# Mutating a nanobody against a DUF2384 domain-containing protein

The target was a DUF2384 domain-containing protein from Sphingomonadaceae.

Target sequence: MTGLQDEAHAALVDLAGRIMLTHDIDSDHAMRLLSIDRAEAEDMIHLGRLWSPVGVVRAERLRLFINILIRLEWRLNHDSRAIRHAMNLPLDALGGAAPADRFGGSLEDLRELRSAIDTVAAPTIKWWRVGH

Starting nanobody, numbered sequentially along the chain: QVQLVESVGGLVQPGDSLRLSCAASGPNFDRYSMAWFRQVPGKEREFVSHIYRGVLTFYADSVEGRFTISRDSAKRTVYLQMNTLAPEDTAAYYCAADSSRILLIGLASAYDSWGQGTLVTVSS

Co-folded model of the target and the binder:
């Protein structure tokens, strides 16, 4: 049954990369999430591929990552700057860690992060959006 | 460019199941992402479910575990299987398509094709 699973895993890689490209999210996050080097992370973001097999663990990490980013999109009105800011914003629900600090963590860390995103308020940081 | 036609909805009792279908016509069906939205009169359209590349499925928290989205590419049709229906699920249900190879799952303004809508009523 690997054909359908392979299609799903390839779609996860492709979608995660496209979300990162859309919001100009730093490749460092993919490097931490998947334990891959920058060259492979850049290929994921720009070409939608990983060099090595995805596997069950990476697939679950990608699914959680996608879920986290989509929740941020919805809460932050799809504003890329707000999304990037929120990824580095310490949250009380994470004991003062920022979301980006958890991408290299365990699956449990990622699940806790997914839940913590529900505490991200609509942007109250209006002053940094006035930009240029 | 793509035209979407939903199946007839219905009147059901709480706890019942209902399956909606959305037939798509037009070129490039395999390239579209497809979604279901619903709307209660006087409120904004609410995201229900999305299927990306025919294999990745996404659900609003309120329907996860009860609703299942699927696609039959040969029939050019997307389905929404709705189980354990409750009065809160009463709404007009809309099929939507996104031809932009999309990055904005669940945002209604990102979908460029819409069906006419079909009413699902769950009596109390």
């Amino acid at each position: 049954m690997t054909g359908l699973q392979d299609e799903a895993h390839a779609a996860l890689v492709d979608l995660a990369g496209r979300i990162m490209l859309t919001h100009d999210i730093d490749s460092d996050h993919a490097m931490r999430l998947l334990s891959i080097d920058r060259a492979e992370a850049e290929d994921m973001i720009h070409l939608g591929r990983l060099w090595s097999p995805v596997g069950v663990v990476r697939a679950e990490r990608l699914r959680l990552f996608i879920n986290i980013l989509i929740r941020l999109e919805w809460r932050l009105n799809h504003d890329s700057r707000a999304i990037r800011h929120a990824m580095n914003l310490p949250l009380d629900a994470l004991g003062g860690a920022a979301p980006a600090d958890r991408f290299g963590g365990s699956l449990e860390d990622l699940r806790e992060l997914r839940s913590a995103i529900d505490t991200v308020a609509a942007p109250t940081i209006k002053w940094w959006r006035v930009g240029h | 460019q793509v035209q979407l036609v939903e199946s007839v909805g219905g009147l059901v009792q709480p706890g019942d199941s209902l399956r909606l279908s959305c037939a798509a016509s037009g070129p490039n069906f395999d390239r579209y992402s497809m979604a279901w939205f619903r709307q209660v009169p006087g409120k904004e359209r609410e995201f229900v479910s999305h299927i990306y590349r025919g294999v990745l499925t996404f659900y609003a928290d309120s329907v996860e575990g009860r609703f299942t989205i699927s696609r039959d590419s040969a029939k050019r049709t997307v389905y929404l299987q709705m189980n354990t229906l409750a009065p809160e699920d009463t709404a007009a249900y809309y099929c939507a398509a996104d031809s932009s190879r999309i990055l904005l799952i669940g945002l209604a303004s990102a979908y460029d094709s819409w069906g006419q809508g079909t009413l699902v009523t769950v009596s109390s």

Every structure and every effect on binding described here came from computation, and none was measured.

## CDR2 and CDR3 along the target's Ala11–Arg18 helix

Round 1 combined Y52R and F58W in CDR2. The binder's Tyr52 had hydrogen-bonded to target Asp14 and Arg18 and touched Leu15, while Phe58 lay against target Leu15, Ile66 and Ile70. In silico, the pair badly underperformed the starting design, which remained the baseline. No reliable pose emerged, so neither charge repulsion from Arg18 nor crowding by tryptophan could be established as the cause.

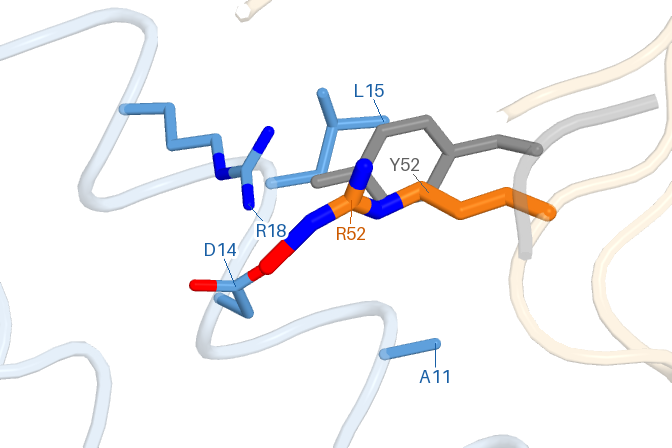
Y52R near target Ala11, Asp14, Leu15 and Arg18, with the old side chain gray, the new one orange and target residues blue. In every panel, a dashed line is a polar contact in that particular model; the text goes by what most predictions agree on, which may be fewer bonds.

Round 2 made S100R and L103I in CDR3, where Ser100 had grazed target Arg18 and Leu103 had rested against it. This design outperformed the baseline in silico and replaced it. Arg100 found no lasting partner, and Ile103 stayed on Arg18. The pose shifted, bringing binder Val55 onto target Ala8 and breaking the bond from Tyr52 to Arg18. These contacts did not explain the gain.

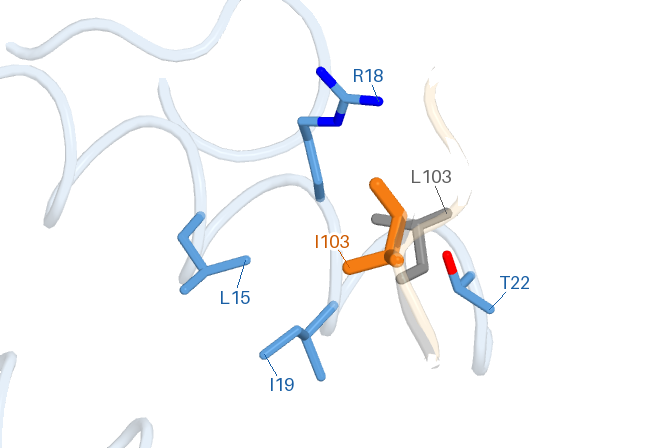
L103I beside target Leu15, Arg18, Ile19 and Thr22.

Round 3 paired L56F with I103F. Leu56 in CDR2 had covered target Ala11, Leu12 and Leu15, and Ile103 had touched Arg18. The variant underperformed by a wide computed margin. Phe103 reached target Leu15, Arg18, Ile19 and Thr22, but in the shifted pose binder Phe56 and Phe58 both lost Leu15, and Phe58 also lost Ile66. The added bulk may have lifted CDR2 off this hydrophobic patch.

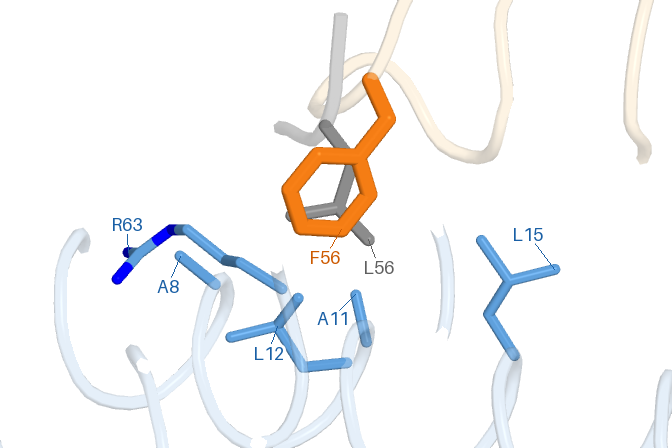
L56F among target Ala8, Ala11, Leu12, Leu15 and Arg63.

Round 4 tried L56W at the same patch together with R101D. Binder Arg101 had lain against target Arg18, making a backbone hydrogen bond despite their like charges. The combination underperformed in silico. Asp101 kept that bond and added a salt bridge, while Trp56 spread to target Ala8, His9 and Arg63 but left Leu15. Binder Arg53 also lost Ala11. Disturbed CDR2 packing may have outweighed the better charge pairing, though the mutations were not separated.

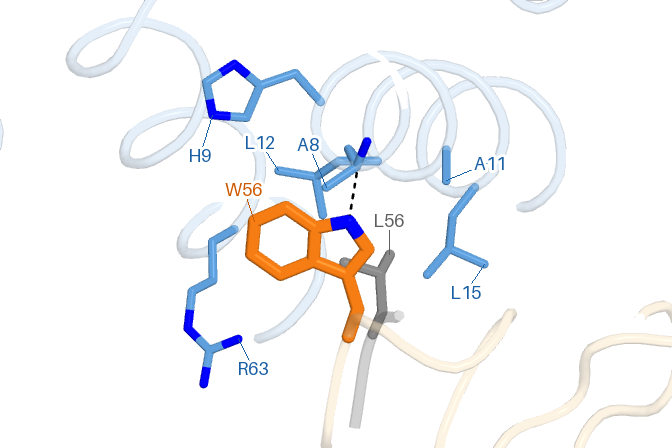
L56W with target Ala8, His9, Ala11, Leu12, Leu15 and Arg63.

Round 5 introduced V55W, replacing a CDR2 valine that touched target Glu7 and Ala8. The baseline outperformed it in silico. Tryptophan added target Leu4 and Ala11, but the nanobody moved and its Ile105 came away from target Ile70. Accommodating the ring probably cost more across the interface than it gained locally.

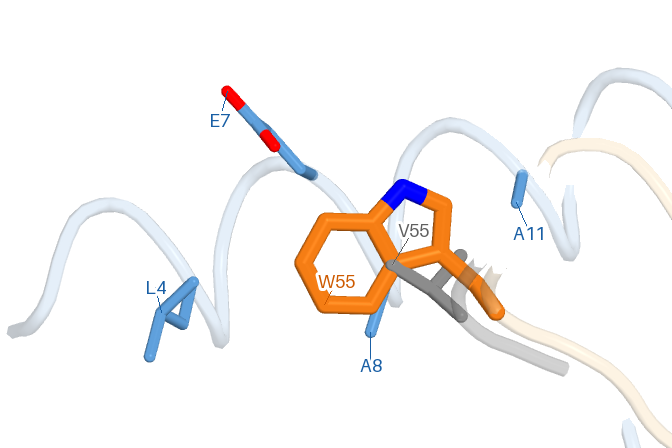
V55W against target Leu4, Glu7, Ala8 and Ala11.

Round 6 brought Y52H and A110G. Tyr52 had been touching target Ala11 and Leu15 and hydrogen-bonding to Asp14, whereas Ala110 in CDR3 had no persistent contact. The pair outperformed in silico and became the baseline. His52 preserved the tyrosine's contacts and also met Arg18. As the pose adjusted, binder Arg101 gained a salt bridge to Asp14, Arg100 a backbone hydrogen bond to Arg18, and framework Phe47 a contact with target Trp128. The smaller ring plausibly let CDR3 settle against the helix, although the glycine might have contributed.

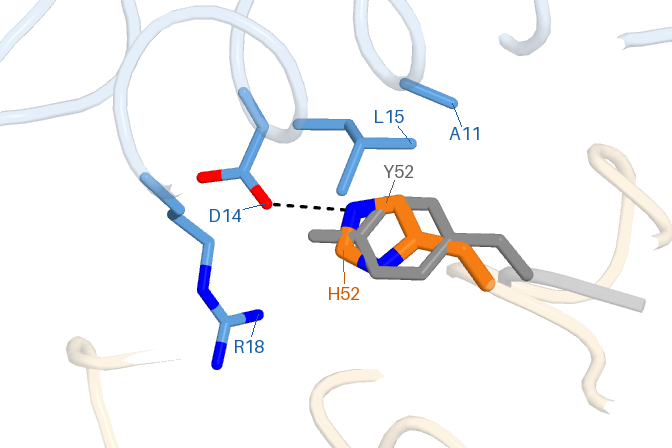
Y52H facing target Ala11, Asp14, Leu15 and Arg18.

## The CDR3 contact surface, and CDR1

Round 7 tested I103A. By then Ile103 sat among target Leu15, Arg18 and Ile19, with a backbone hydrogen bond to Thr22. Alanine underperformed in the calculation. It kept the bond but no longer reached Leu15, and neighbouring Ile102 lost target Leu21, suggesting that the larger aliphatic side chain helped seat the loop.

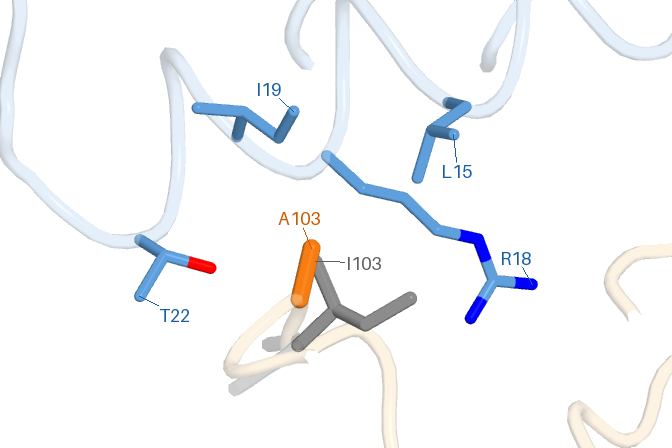
I103A near target Leu15, Arg18, Ile19 and Thr22.

In round 8, I105F replaced an isoleucine that contacted target Leu15 and Trp128. The design underperformed in silico. Phenylalanine lay on target Ile70 instead and made a backbone hydrogen bond to His78, while binder Ile103 lost Leu15 and Leu104 lost Thr22. Poorer coverage of Leu15 was a likely cost.

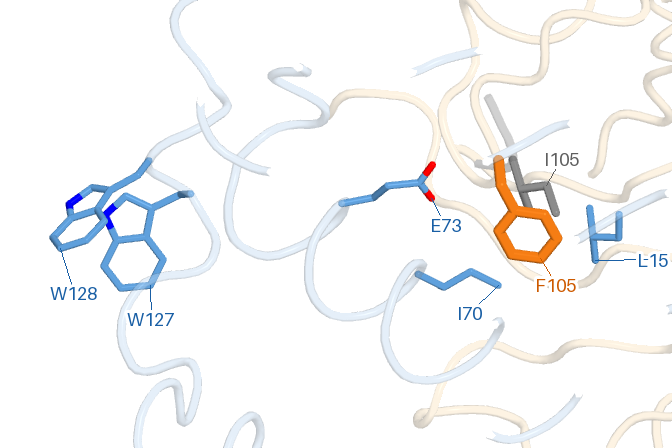
I105F with target Leu15, Ile70, Glu73, Trp127 and Trp128.

Round 9 made I102L at a position resting on target Leu21 and Thr22. Computed performance was about level, and the baseline kept its isoleucine. Leucine touched the same residues, so this spot seemed to accept either branching pattern.

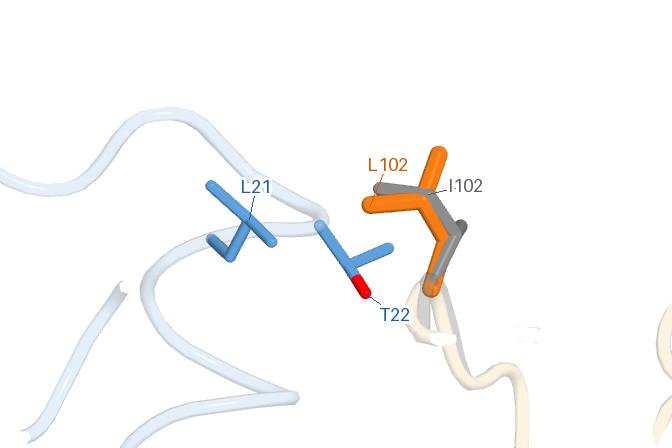
I102L beside target Leu21 and Thr22.

Round 10 combined L56F and R101K. Leu56 still covered target Ala11, Leu12 and Leu15. Arg101, besides engaging Asp14 and Arg18, now lay along target Leu21 and His46 and hydrogen-bonded to the backbone of Met44, Ile45 and His46. This variant underperformed severely in silico. Phe56 again missed Leu15, and Lys101 retained only Leu21 and the backbone bonds with Arg18 and His46. Lysine probably could not replace arginine's broad spread of hydrogen-bond donors, but either mutation could have driven the loss.

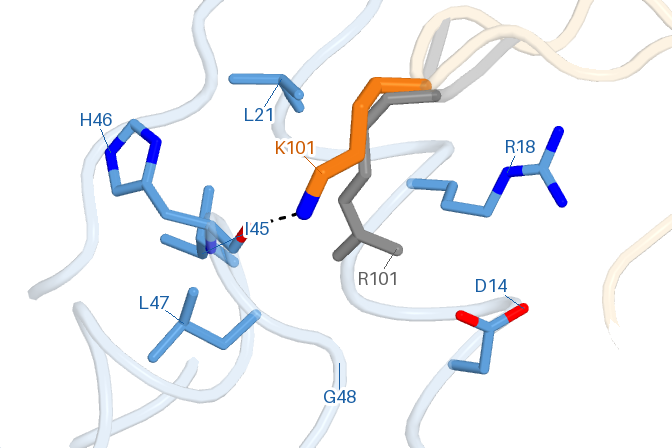
R101K among target Asp14, Arg18, Leu21, Ile45, His46, Leu47 and Gly48.

Round 11 made R31S in CDR1, where the arginine had no stable contact with the target. It roughly matched the baseline in silico and was not retained. Serine found no partner either, as expected for a position outside the interface.

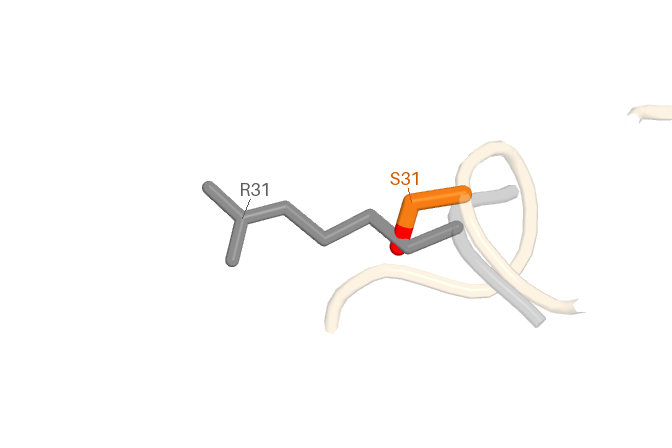
R31S, with no target residue near enough to draw.

Round 12 joined I105F to L107A. Ile105 had touched target Leu15 and Trp128, and Leu107 had leaned on His78. Together they underperformed in the prediction. Ala107 still reached His78 and Phe105 again moved to Ile70, while binder Leu56 and Ile103 both lost Leu15. Since I105F had underperformed alone, the alanine was not necessarily harmful.

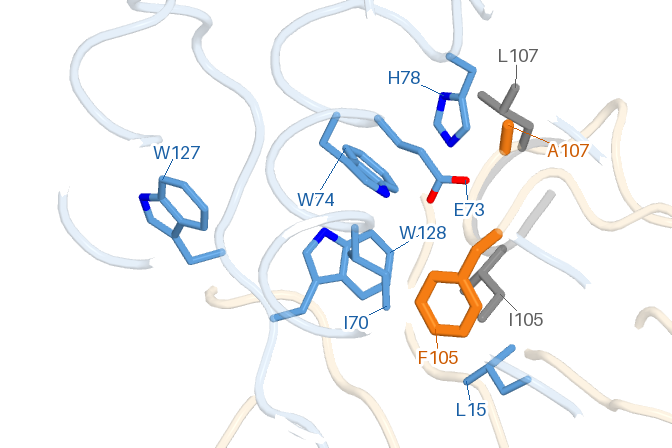
I105F and L107A with target Leu15, Ile70, Glu73, Trp74, His78, Trp127 and Trp128.

## Around target Asp14 and Arg18

Round 13 coupled the reversion H52Y with I102L. His52 had contacted target Ala11, Asp14, Leu15 and Arg18, and Ile102 had contacted Leu21 and Thr22. The result underperformed the baseline in silico. In a shifted pose, Tyr52 lacked the Arg18 contact, Leu102 disengaged, and Arg101 lost target Leu21 and Met44. Because I102L alone had been neutral, this pointed to histidine at 52 as a support for the placement of CDR3.

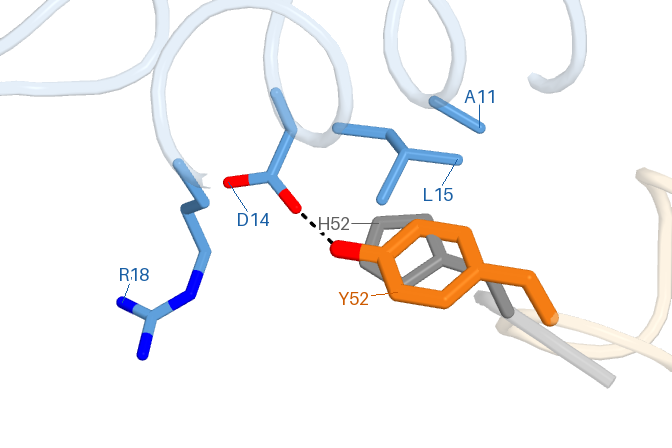
H52Y near target Ala11, Asp14, Leu15 and Arg18.

Round 14 was another reversion, R100S, at a residue whose contact was a backbone hydrogen bond to target Arg18. The computed outcome was essentially unchanged, and Arg100 stayed in the baseline. Serine made the same bond, and binder Ser33 gained one to Arg18. The arginine side chain thus looked dispensable, hinting that L103I had mattered more in round 2, albeit in a different background.

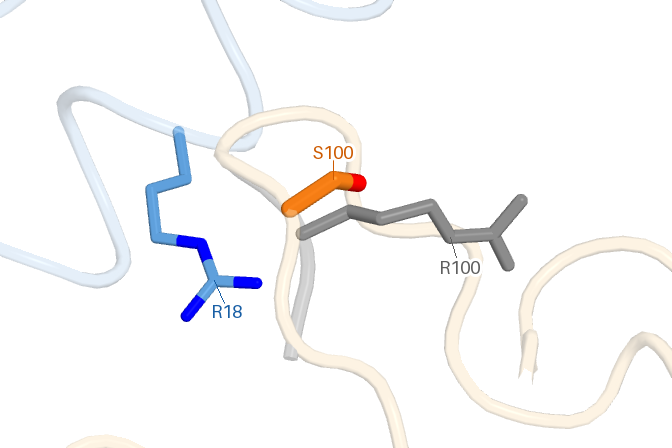
R100S next to target Arg18.

Round 15 reversed a CDR2 charge with R53D. Arg53 had touched target Ala11 and formed a salt bridge with Asp14. In silico the mutant underperformed heavily. Asp53 placed a negative charge beside Asp14, the pose moved, and binder His52 lost both Ala11 and its bond to Asp14. Repulsion in place of attraction probably unseated this part of the loop.

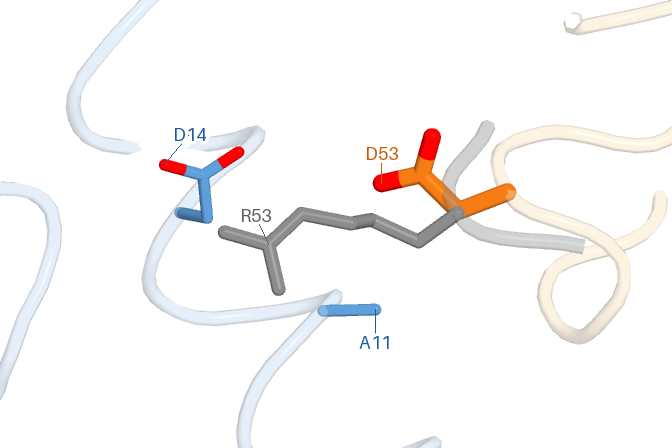
R53D opposite target Ala11 and Asp14.

Round 16 introduced I103Y and L104P. Ile103 had contacted target Leu15, Arg18, Ile19 and Thr22, and Leu104 had spanned Thr22 and His78. The baseline far outperformed this pair in silico. Tyr103 hydrogen-bonded to target Glu73 but gave up Arg18 and the backbone bond to Thr22, Pro104 kept only His78, and Arg101 lost Leu21 and Met44. The ring's bulk, proline's restricted backbone or both may have distorted CDR3.

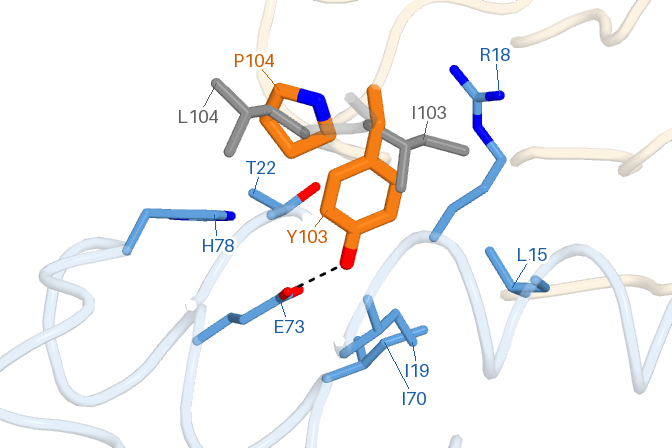
I103Y and L104P among target Leu15, Arg18, Ile19, Thr22, Ile70, Glu73 and His78.

Round 17 made D98I in CDR3, where Asp98 had formed a salt bridge with target Arg18. The mutant outperformed the baseline in silico and was kept. Ile98 only brushed Arg18, and binder Phe47 lost target Trp128, so the contacts offered no explanation. Conceivably the salt bridge had not repaid the cost of stripping water from the aspartate.

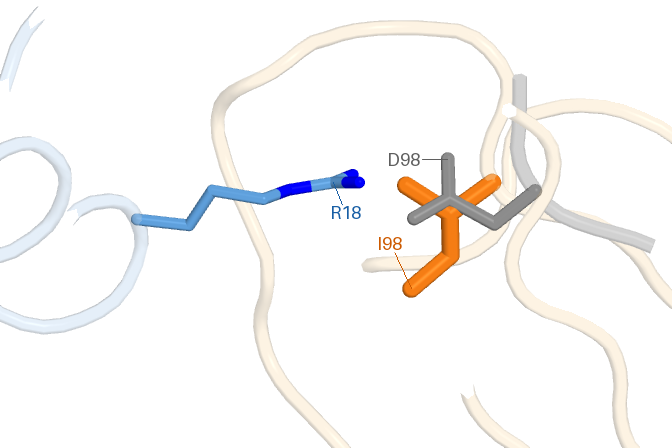
D98I beside target Arg18.

## The whole interface

The best design came from round 17 and carried Y52H, D98I, S100R, L103I and A110G. It far outperformed the starting nanobody in silico, and its interface was confidently predicted.

Final sequence: QVQLVESVGGLVQPGDSLRLSCAASGPNFDRYSMAWFRQVPGKEREFVSHIHRGVLTFYADSVEGRFTISRDSAKRTVYLQMNTLAPEDTAAYYCAAISRRIILIGLASGYDSWGQGTLVTVSS

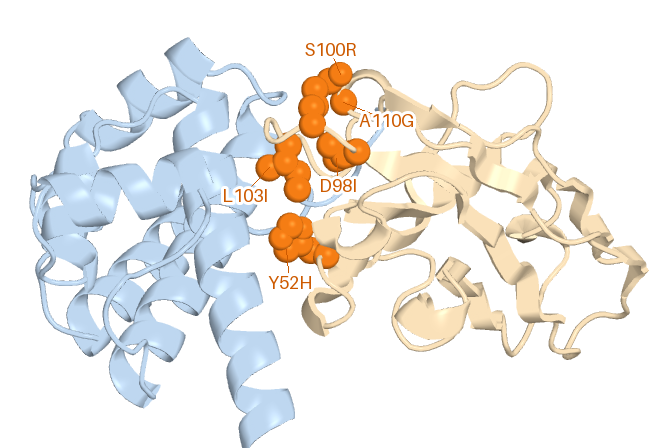
The final complex, with the target pale blue, the binder pale orange and the side chains that differ from the start as orange spheres.

The predictions favored a binder that surrounded target Leu15 with closely fitting hydrophobic side chains: aliphatic Leu56, Ile103 and Ile105, alongside Phe58. Binder position 102 accepted isoleucine or leucine against target Leu21 and Thr22, while Leu104 and Leu107 covered target His78 and Phe47 rested on Trp74.

At target Asp14 and Arg18, they favored a compact hydrogen-bonding histidine at binder position 52, a positive charge at 53 and probably arginine at 101, which also reached the target backbone from Met44 to His46. Isoleucine was preferred to aspartate at 98, whereas arginine and serine served about equally at 31 and 100.

The predictions disfavored an acid at 53, alanine at 103 and aromatic rings at 55 or 105. Designs with rings at 56 or 103, or proline at 104, also fared poorly, though these were only tested in pairs of mutations. Extra local contacts generally brought no predicted benefit when the binder gave up packing on target Leu15 to make them.